Interviewer: The target is a DUF4326 domain-containing protein from Actinomycetes.

Target sequence: MMAKRIQMSRQHPWRADNPDAVRVDRNTKWGNPFRVGVNAFNRANAVDQFREMVMRPGRSFGGFREQVRTDLAGRDLACWCPLDQPRHADVLLEIANS

Starting nanobody, numbered sequentially along the chain: QVQLVESGGGLVQPGGSLRLSCAASGSIYEPVAMGWYRQAPGEQRESVASMNFFGSIFYADSVKGRFTISRDNAKNTVALQMNSLKPEDTAVYYCHAIYLEDNRFVEYWGQGTQVTVSS

Everything said here about structures and binding comes from computed predictions, not laboratory measurements.

The first step is F54E, in the binder's CDR2. How does it fare?

Designer: It ranks about the same as the start, which stays as the parent, the design each edit builds on. Phe54 lies against the target's Glu52 and Met53, while glutamate only grazes Glu52 and Arg56. Since trading the ring for a charge costs so little, this position probably contributes little.

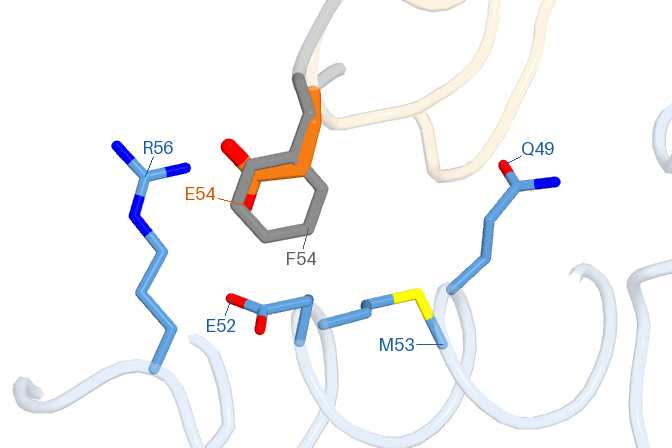
F54E beside the target's Gln49, Glu52, Met53 and Arg56, with the old side chain gray, the new one orange and target residues blue. These views use one predicted model apiece and draw its polar contacts as dashes; only those that persist from model to model count as bonds in the text.

Interviewer: What about R104P, in CDR3?

Designer: That ranks worse. Proline touches the target's Lys29 just as arginine does, but the neighboring binder residue, Asn103, loses its hydrogen bond to the backbone of the target's Phe64. Proline restricts the backbone and may distort the loop. A new salt bridge from the binder's Glu107 to the target's Arg35 doesn't make up the difference.

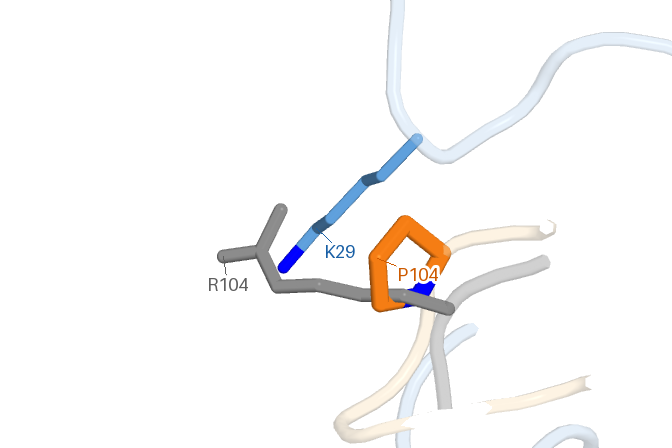
R104P, shown with the target's Lys29.

Interviewer: And L100S, in the same loop?

Designer: It is inferior by the score. Leu100 rests on two target rings, Phe61 and Phe64, and serine keeps only Phe61, which the binder's Phe53 stops touching. A small polar side chain seems a poor cover for this hydrophobic patch.

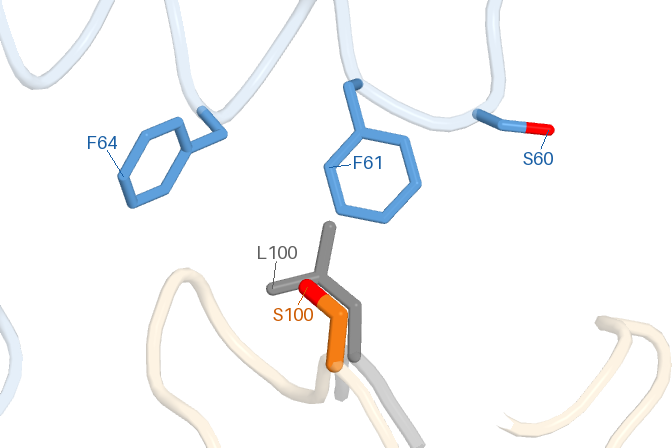
L100S near the target's Ser60, Phe61 and Phe64.

Interviewer: What does F105W do, further along CDR3?

Designer: It ranks below the parent. Phe105 nestles among the target's Pro33, Phe50, Met53 and Phe64. Tryptophan adds Phe61 and a hydrogen bond to the Gly31 backbone, but loses Phe50, while the binder's Arg104 leaves the target's Lys29. The larger ring probably can't settle into the pocket the same way.

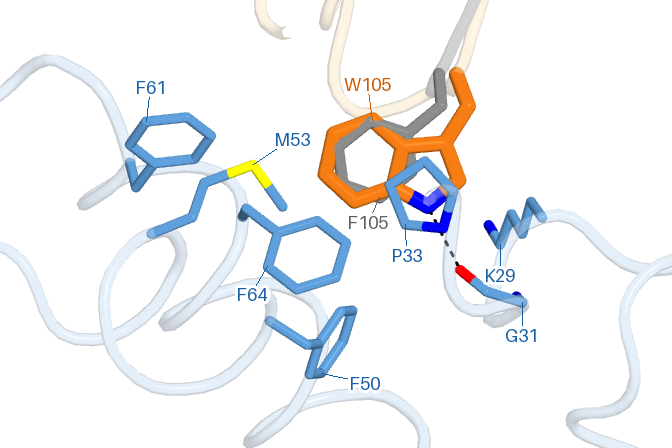
F105W among the target's Gly31, Pro33, Phe50, Met53, Phe61 and Phe64.

Interviewer: Next is N103G, also in CDR3.

Designer: The design ranks worse. Asn103 hydrogen bonds to the backbone of the target's Gly63 and Phe64 and leans on Phe64 and Gln67. Glycine loses those bonds and hardly reaches the helix. The position appears to need a side chain, and glycine may also loosen the loop.

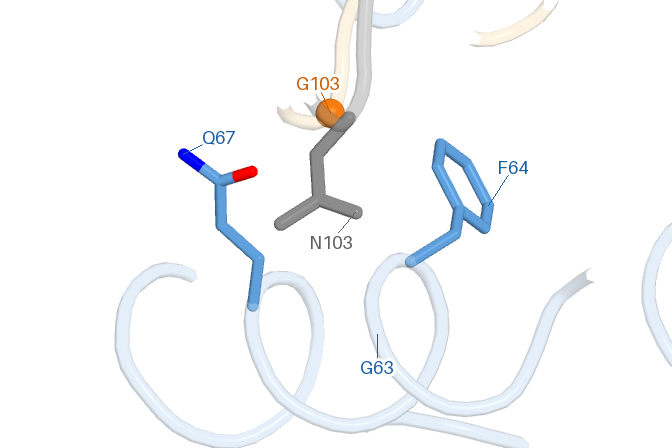
N103G with the target's Gly63, Phe64 and Gln67.

Interviewer: How does F105Y compare with the parent?

Designer: It is far inferior by the score. Tyrosine keeps the target's Pro33 and Met53 but loses Phe50 and Phe64. It differs from phenylalanine by only a hydroxyl, so I infer that this nonpolar pocket has neither room nor a hydrogen bond partner for that group.

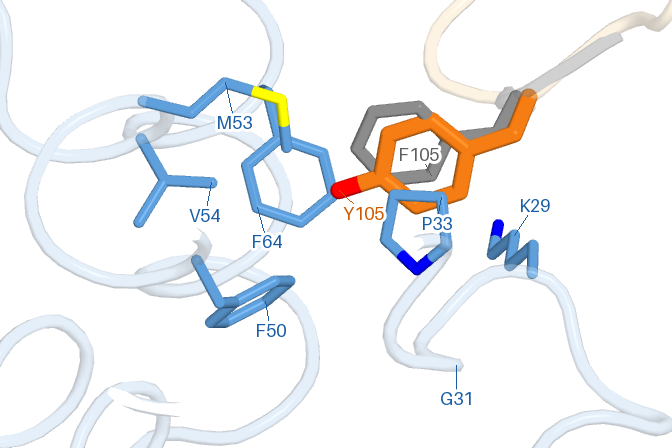
F105Y amid the target's Pro33, Phe50, Met53, Val54 and Phe64.

Interviewer: Back at binder position 103, what happens with N103W?

Designer: It ranks worse, so the start is still the parent. Tryptophan lies across the target's Gly63, Phe64 and Gln67 without asparagine's hydrogen bonds, and the binder's Phe53 loses the target's Phe61. Such a bulky ring may shift the binder more than its packing repays.

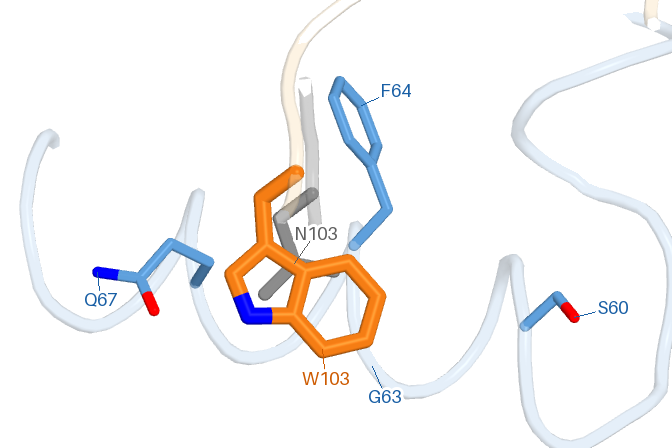
N103W alongside the target's Ser60, Gly63, Phe64 and Gln67.

Interviewer: Now CDR1, with P31L.

Designer: This ranks better and becomes the parent. Neither proline nor leucine has a lasting contact with the target, so direct packing doesn't explain it. Elsewhere, the binder's Glu30 now meets the target's Phe61 and its Phe54 reaches Gln49, although Asn103 loses its bond to the target's Gly63. Removing proline may let CDR1 take a more suitable shape.

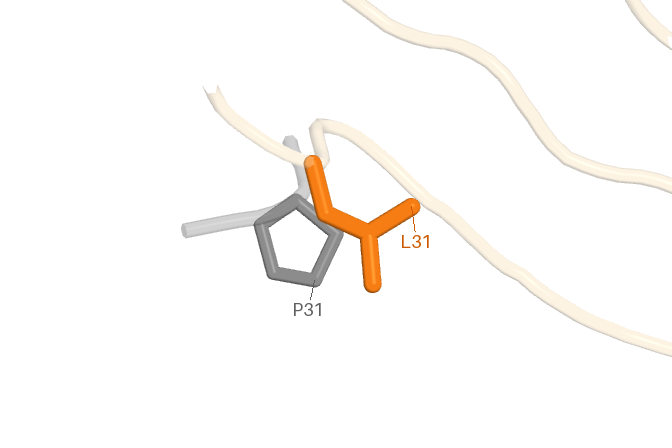
P31L, with no target residue close enough to be drawn.

Interviewer: What comes of two CDR3 edits together, L100K+F105L?

Designer: The pair ranks far worse. In the parent, Leu100 covers the target's Ser60, Phe61 and Phe64, and Phe105 fills the pocket beside them. With both replaced, the prediction finds no reliable placement for the binder. A charge on the hydrophobic patch and a smaller residue in the pocket could each hurt, but this step can't separate them.

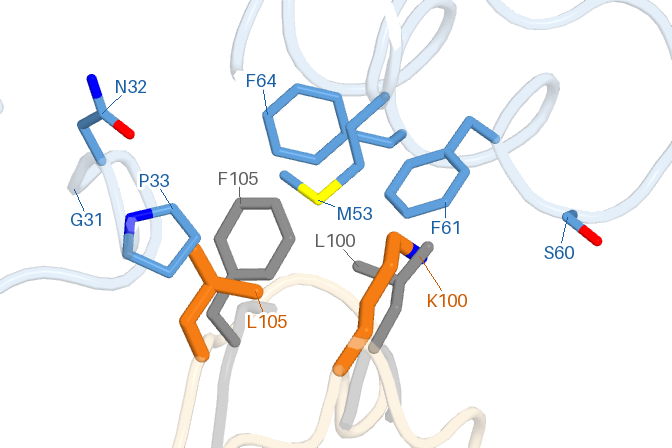
L100K+F105L with the target's Pro33, Met53, Ser60, Phe61 and Phe64.

Interviewer: And F53V, in CDR2?

Designer: By the score, it is inferior. The binder's Phe53 spans the target's Met53, Arg56 and Phe61, whereas valine just brushes Arg56. The binder's Glu30 gains a salt bridge with that arginine, but its Val32 loses the target's Pro33. Valine is probably too short to replace the ring here.

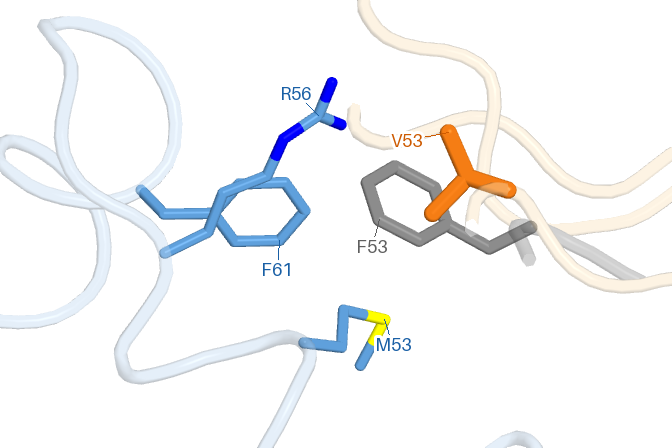
F53V near the target's Met53, Arg56 and Phe61.

Interviewer: Does M34A, in CDR1, change the ranking?

Designer: It ranks level with the parent and isn't carried forward. Neither methionine nor alanine consistently touches the target. The binder's Ser50 picks up a hydrogen bond to the backbone of the target's Val38, with no evident benefit.

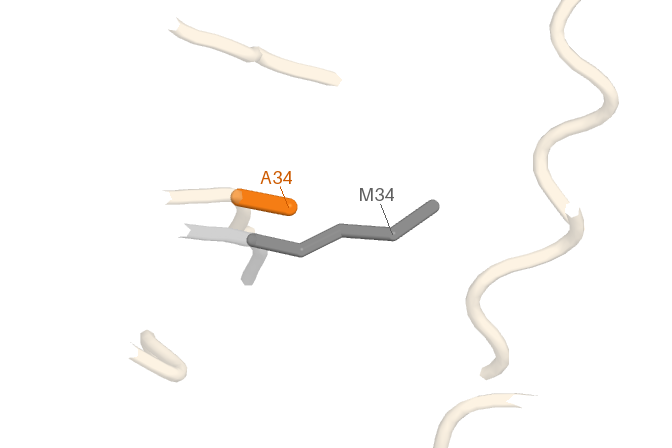
M34A, with no target residue near enough to show.

Interviewer: The next step combines F54W+F105L.

Designer: That is far inferior by the score. Trp54 touches more of the target than phenylalanine does, adding Phe34, Arg56 and a hydrogen bond to Glu52. Leu105, however, loses the target's Phe50 and Phe64, and the binder's Val32 comes away from Pro33 and Phe34. I suspect the underfilled pocket, given the other results at 105, but neither edit is tested alone.

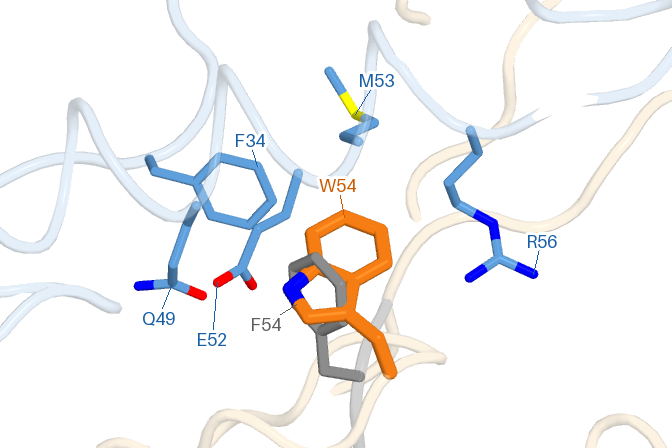
F54W with the target's Phe34, Gln49, Glu52, Met53 and Arg56.

Interviewer: What about F58Y+N103L, one edit in CDR2 and one in CDR3?

Designer: Together they rank better, and both go into the new parent. Tyr58 keeps phenylalanine's hold on the target loop from Val38 to Phe41, and adds packing and a backbone hydrogen bond at Gly37. Leu103 gives up asparagine's bond to the target's Phe64 but still lies against Gly63, Phe64 and Gln67. Its moderate size may suit that surface where glycine and tryptophan don't. The binder's Glu30 also gains a salt bridge with the target's Arg56, and its Ser47 bonds to the Val38 backbone. Neither edit can take the credit alone.

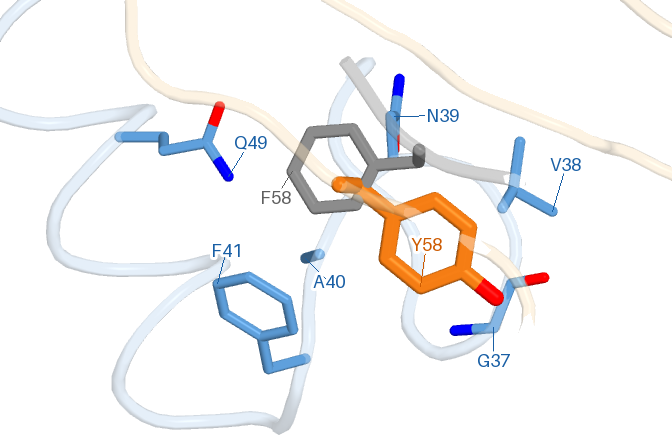
F58Y beside the target's Gly37, Val38, Asn39, Ala40 and Phe41.

Interviewer: How does L100I fare?

Designer: It ranks worse. Isoleucine touches the same target residues as leucine, Ser60, Phe61 and Phe64, so those contacts don't explain the drop. Nearby, the binder's Glu30 loses its salt bridge and its Phe53 leaves the target's Glu52 and Met53. Branching closer to the backbone may alter how the loops sit.

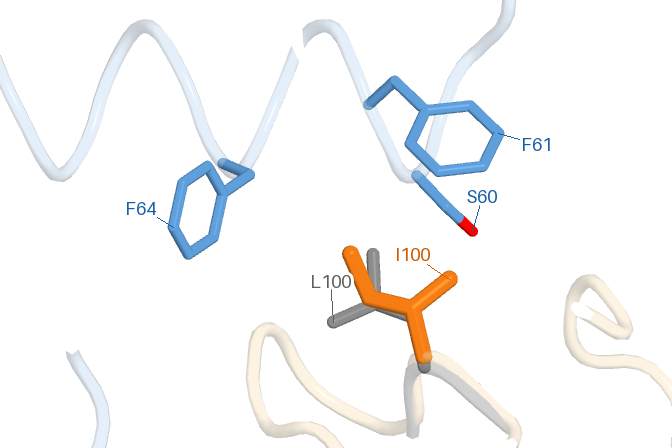
L100I with the target's Ser60, Phe61 and Phe64.

Interviewer: And V32W, in CDR1?

Designer: The result is far inferior by the score. Val32 touches the target's Phe34 and Met53, and tryptophan adds Pro33, Phe50, Val54 and Phe61. Meanwhile, the binder's Glu30 loses its salt bridge and its packing on the target's Ser60 and Phe61. The big ring probably crowds the area that the binder's Phe105 uses, so touching more residues needn't mean a better fit.

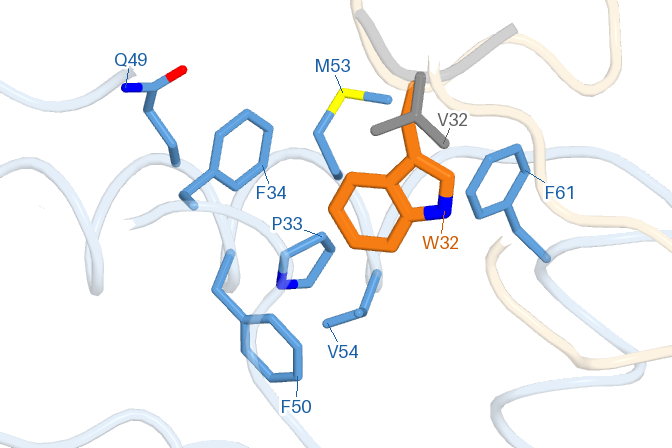
V32W among the target's Pro33, Phe34, Phe50, Met53, Val54 and Phe61.

Interviewer: What happens with L100G?

Designer: It ranks far worse. Leucine's contacts with the target's Ser60, Phe61 and Phe64 all disappear, and the binder's Phe53 loses Glu52, Met53 and Arg56. Taken with serine and isoleucine, this suggests that both the bulk and the shape of leucine help seat this side of the binder.

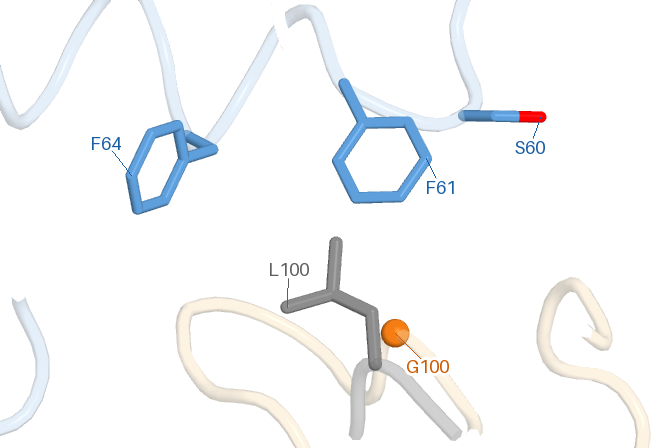
L100G near the target's Ser60, Phe61 and Phe64.

Interviewer: Then there is S56R, in CDR2.

Designer: It is superior by the score and becomes the parent. Ser56 scarcely reaches the target's Gln49. The binder's new arginine lies along Gln49 and forms a salt bridge with Glu52, although the binder's Phe53 loses the target's Glu52 and Met53. A long, positive side chain likely helps by reaching an acidic part of the helix that serine cannot.

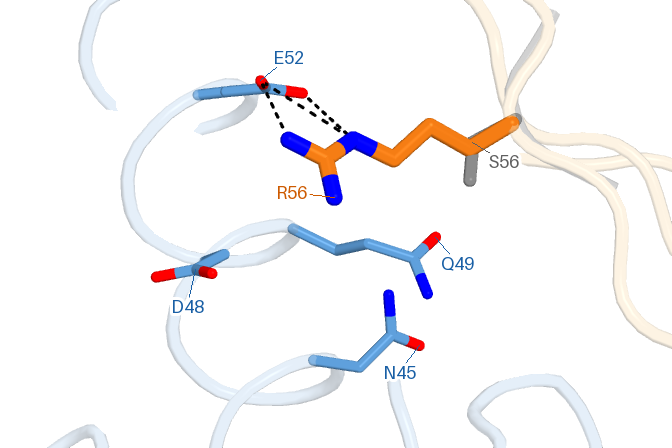
S56R with the target's Asn45, Asp48, Gln49 and Glu52.

Interviewer: What about E30L+S50A, in CDR1 and CDR2?

Designer: The ranking is essentially unchanged, and the parent stays. Leu30 gives up glutamate's salt bridge with the target's Arg56 and only skims Arg56, Ser60 and Phe61. Ala50 touches the target's Asn39 as serine does. The bridge looks dispensable, unless the two edits offset each other.

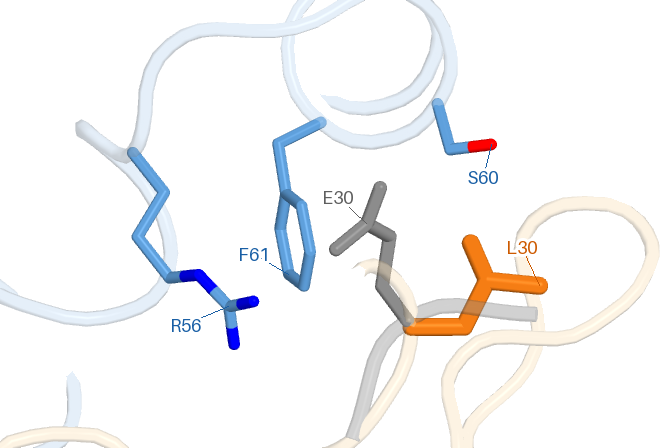
E30L near the target's Arg56, Ser60 and Phe61.

Interviewer: And Y58D, in CDR2?

Designer: That ranks far worse. Tyr58 covers the target loop from Gly37 to Phe41, while aspartate keeps only Phe41 and loses the backbone hydrogen bond. The binder's Ser47 also stops packing against the target's Val38. A short, charged side chain apparently can't replace a broad ring on this largely nonpolar loop.

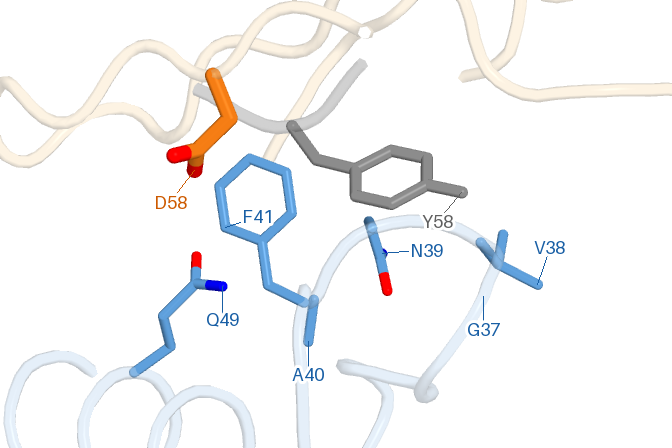
Y58D beside the target's Gly37, Val38, Asn39, Ala40 and Phe41.

Interviewer: Which design comes out best overall?

Designer: The one carrying P31L+F58Y+N103L+S56R. It ranks far better than the start, and its interface is predicted with confidence.

Final sequence: QVQLVESGGGLVQPGGSLRLSCAASGSIYELVAMGWYRQAPGEQRESVASMNFFGRIYYADSVKGRFTISRDNAKNTVALQMNSLKPEDTAVYYCHAIYLEDLRFVEYWGQGTQVTVSS

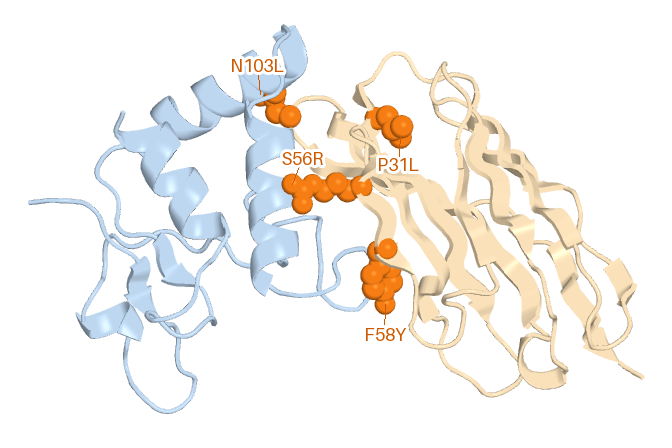
The whole final complex, with the target pale blue, the binder pale orange and side chains that differ from the start as orange spheres.

Interviewer: So what does this target want from a binder?

Designer: The predictions favor closely fitted hydrophobic side chains in CDR3. The binder's Phe105 sits against the target's Pro33, Met53 and Phe64, and its Leu100 covers Ser60, Phe61 and Phe64. Even close relatives rank worse at both positions.

In CDR2, they favor an aromatic ring at 58 over the target's Gly37 to Phe41 loop, arginine at 56 to pair with the target's Glu52, and phenylalanine over valine at 53. Tyr58 and the medium-sized Leu103 are supported as a pair. In CDR1, leucine is preferred to proline at 31, probably for loop shape, and valine to tryptophan at 32. Binder positions 34 and 54 look more tolerant, as do 30 and 50 when changed together.

The predictions argue against extra bulk at 32 or 105, a hydroxyl on the ring at 105, small side chains at 100, glycine or tryptophan at 103, proline at 104 and aspartate at 58.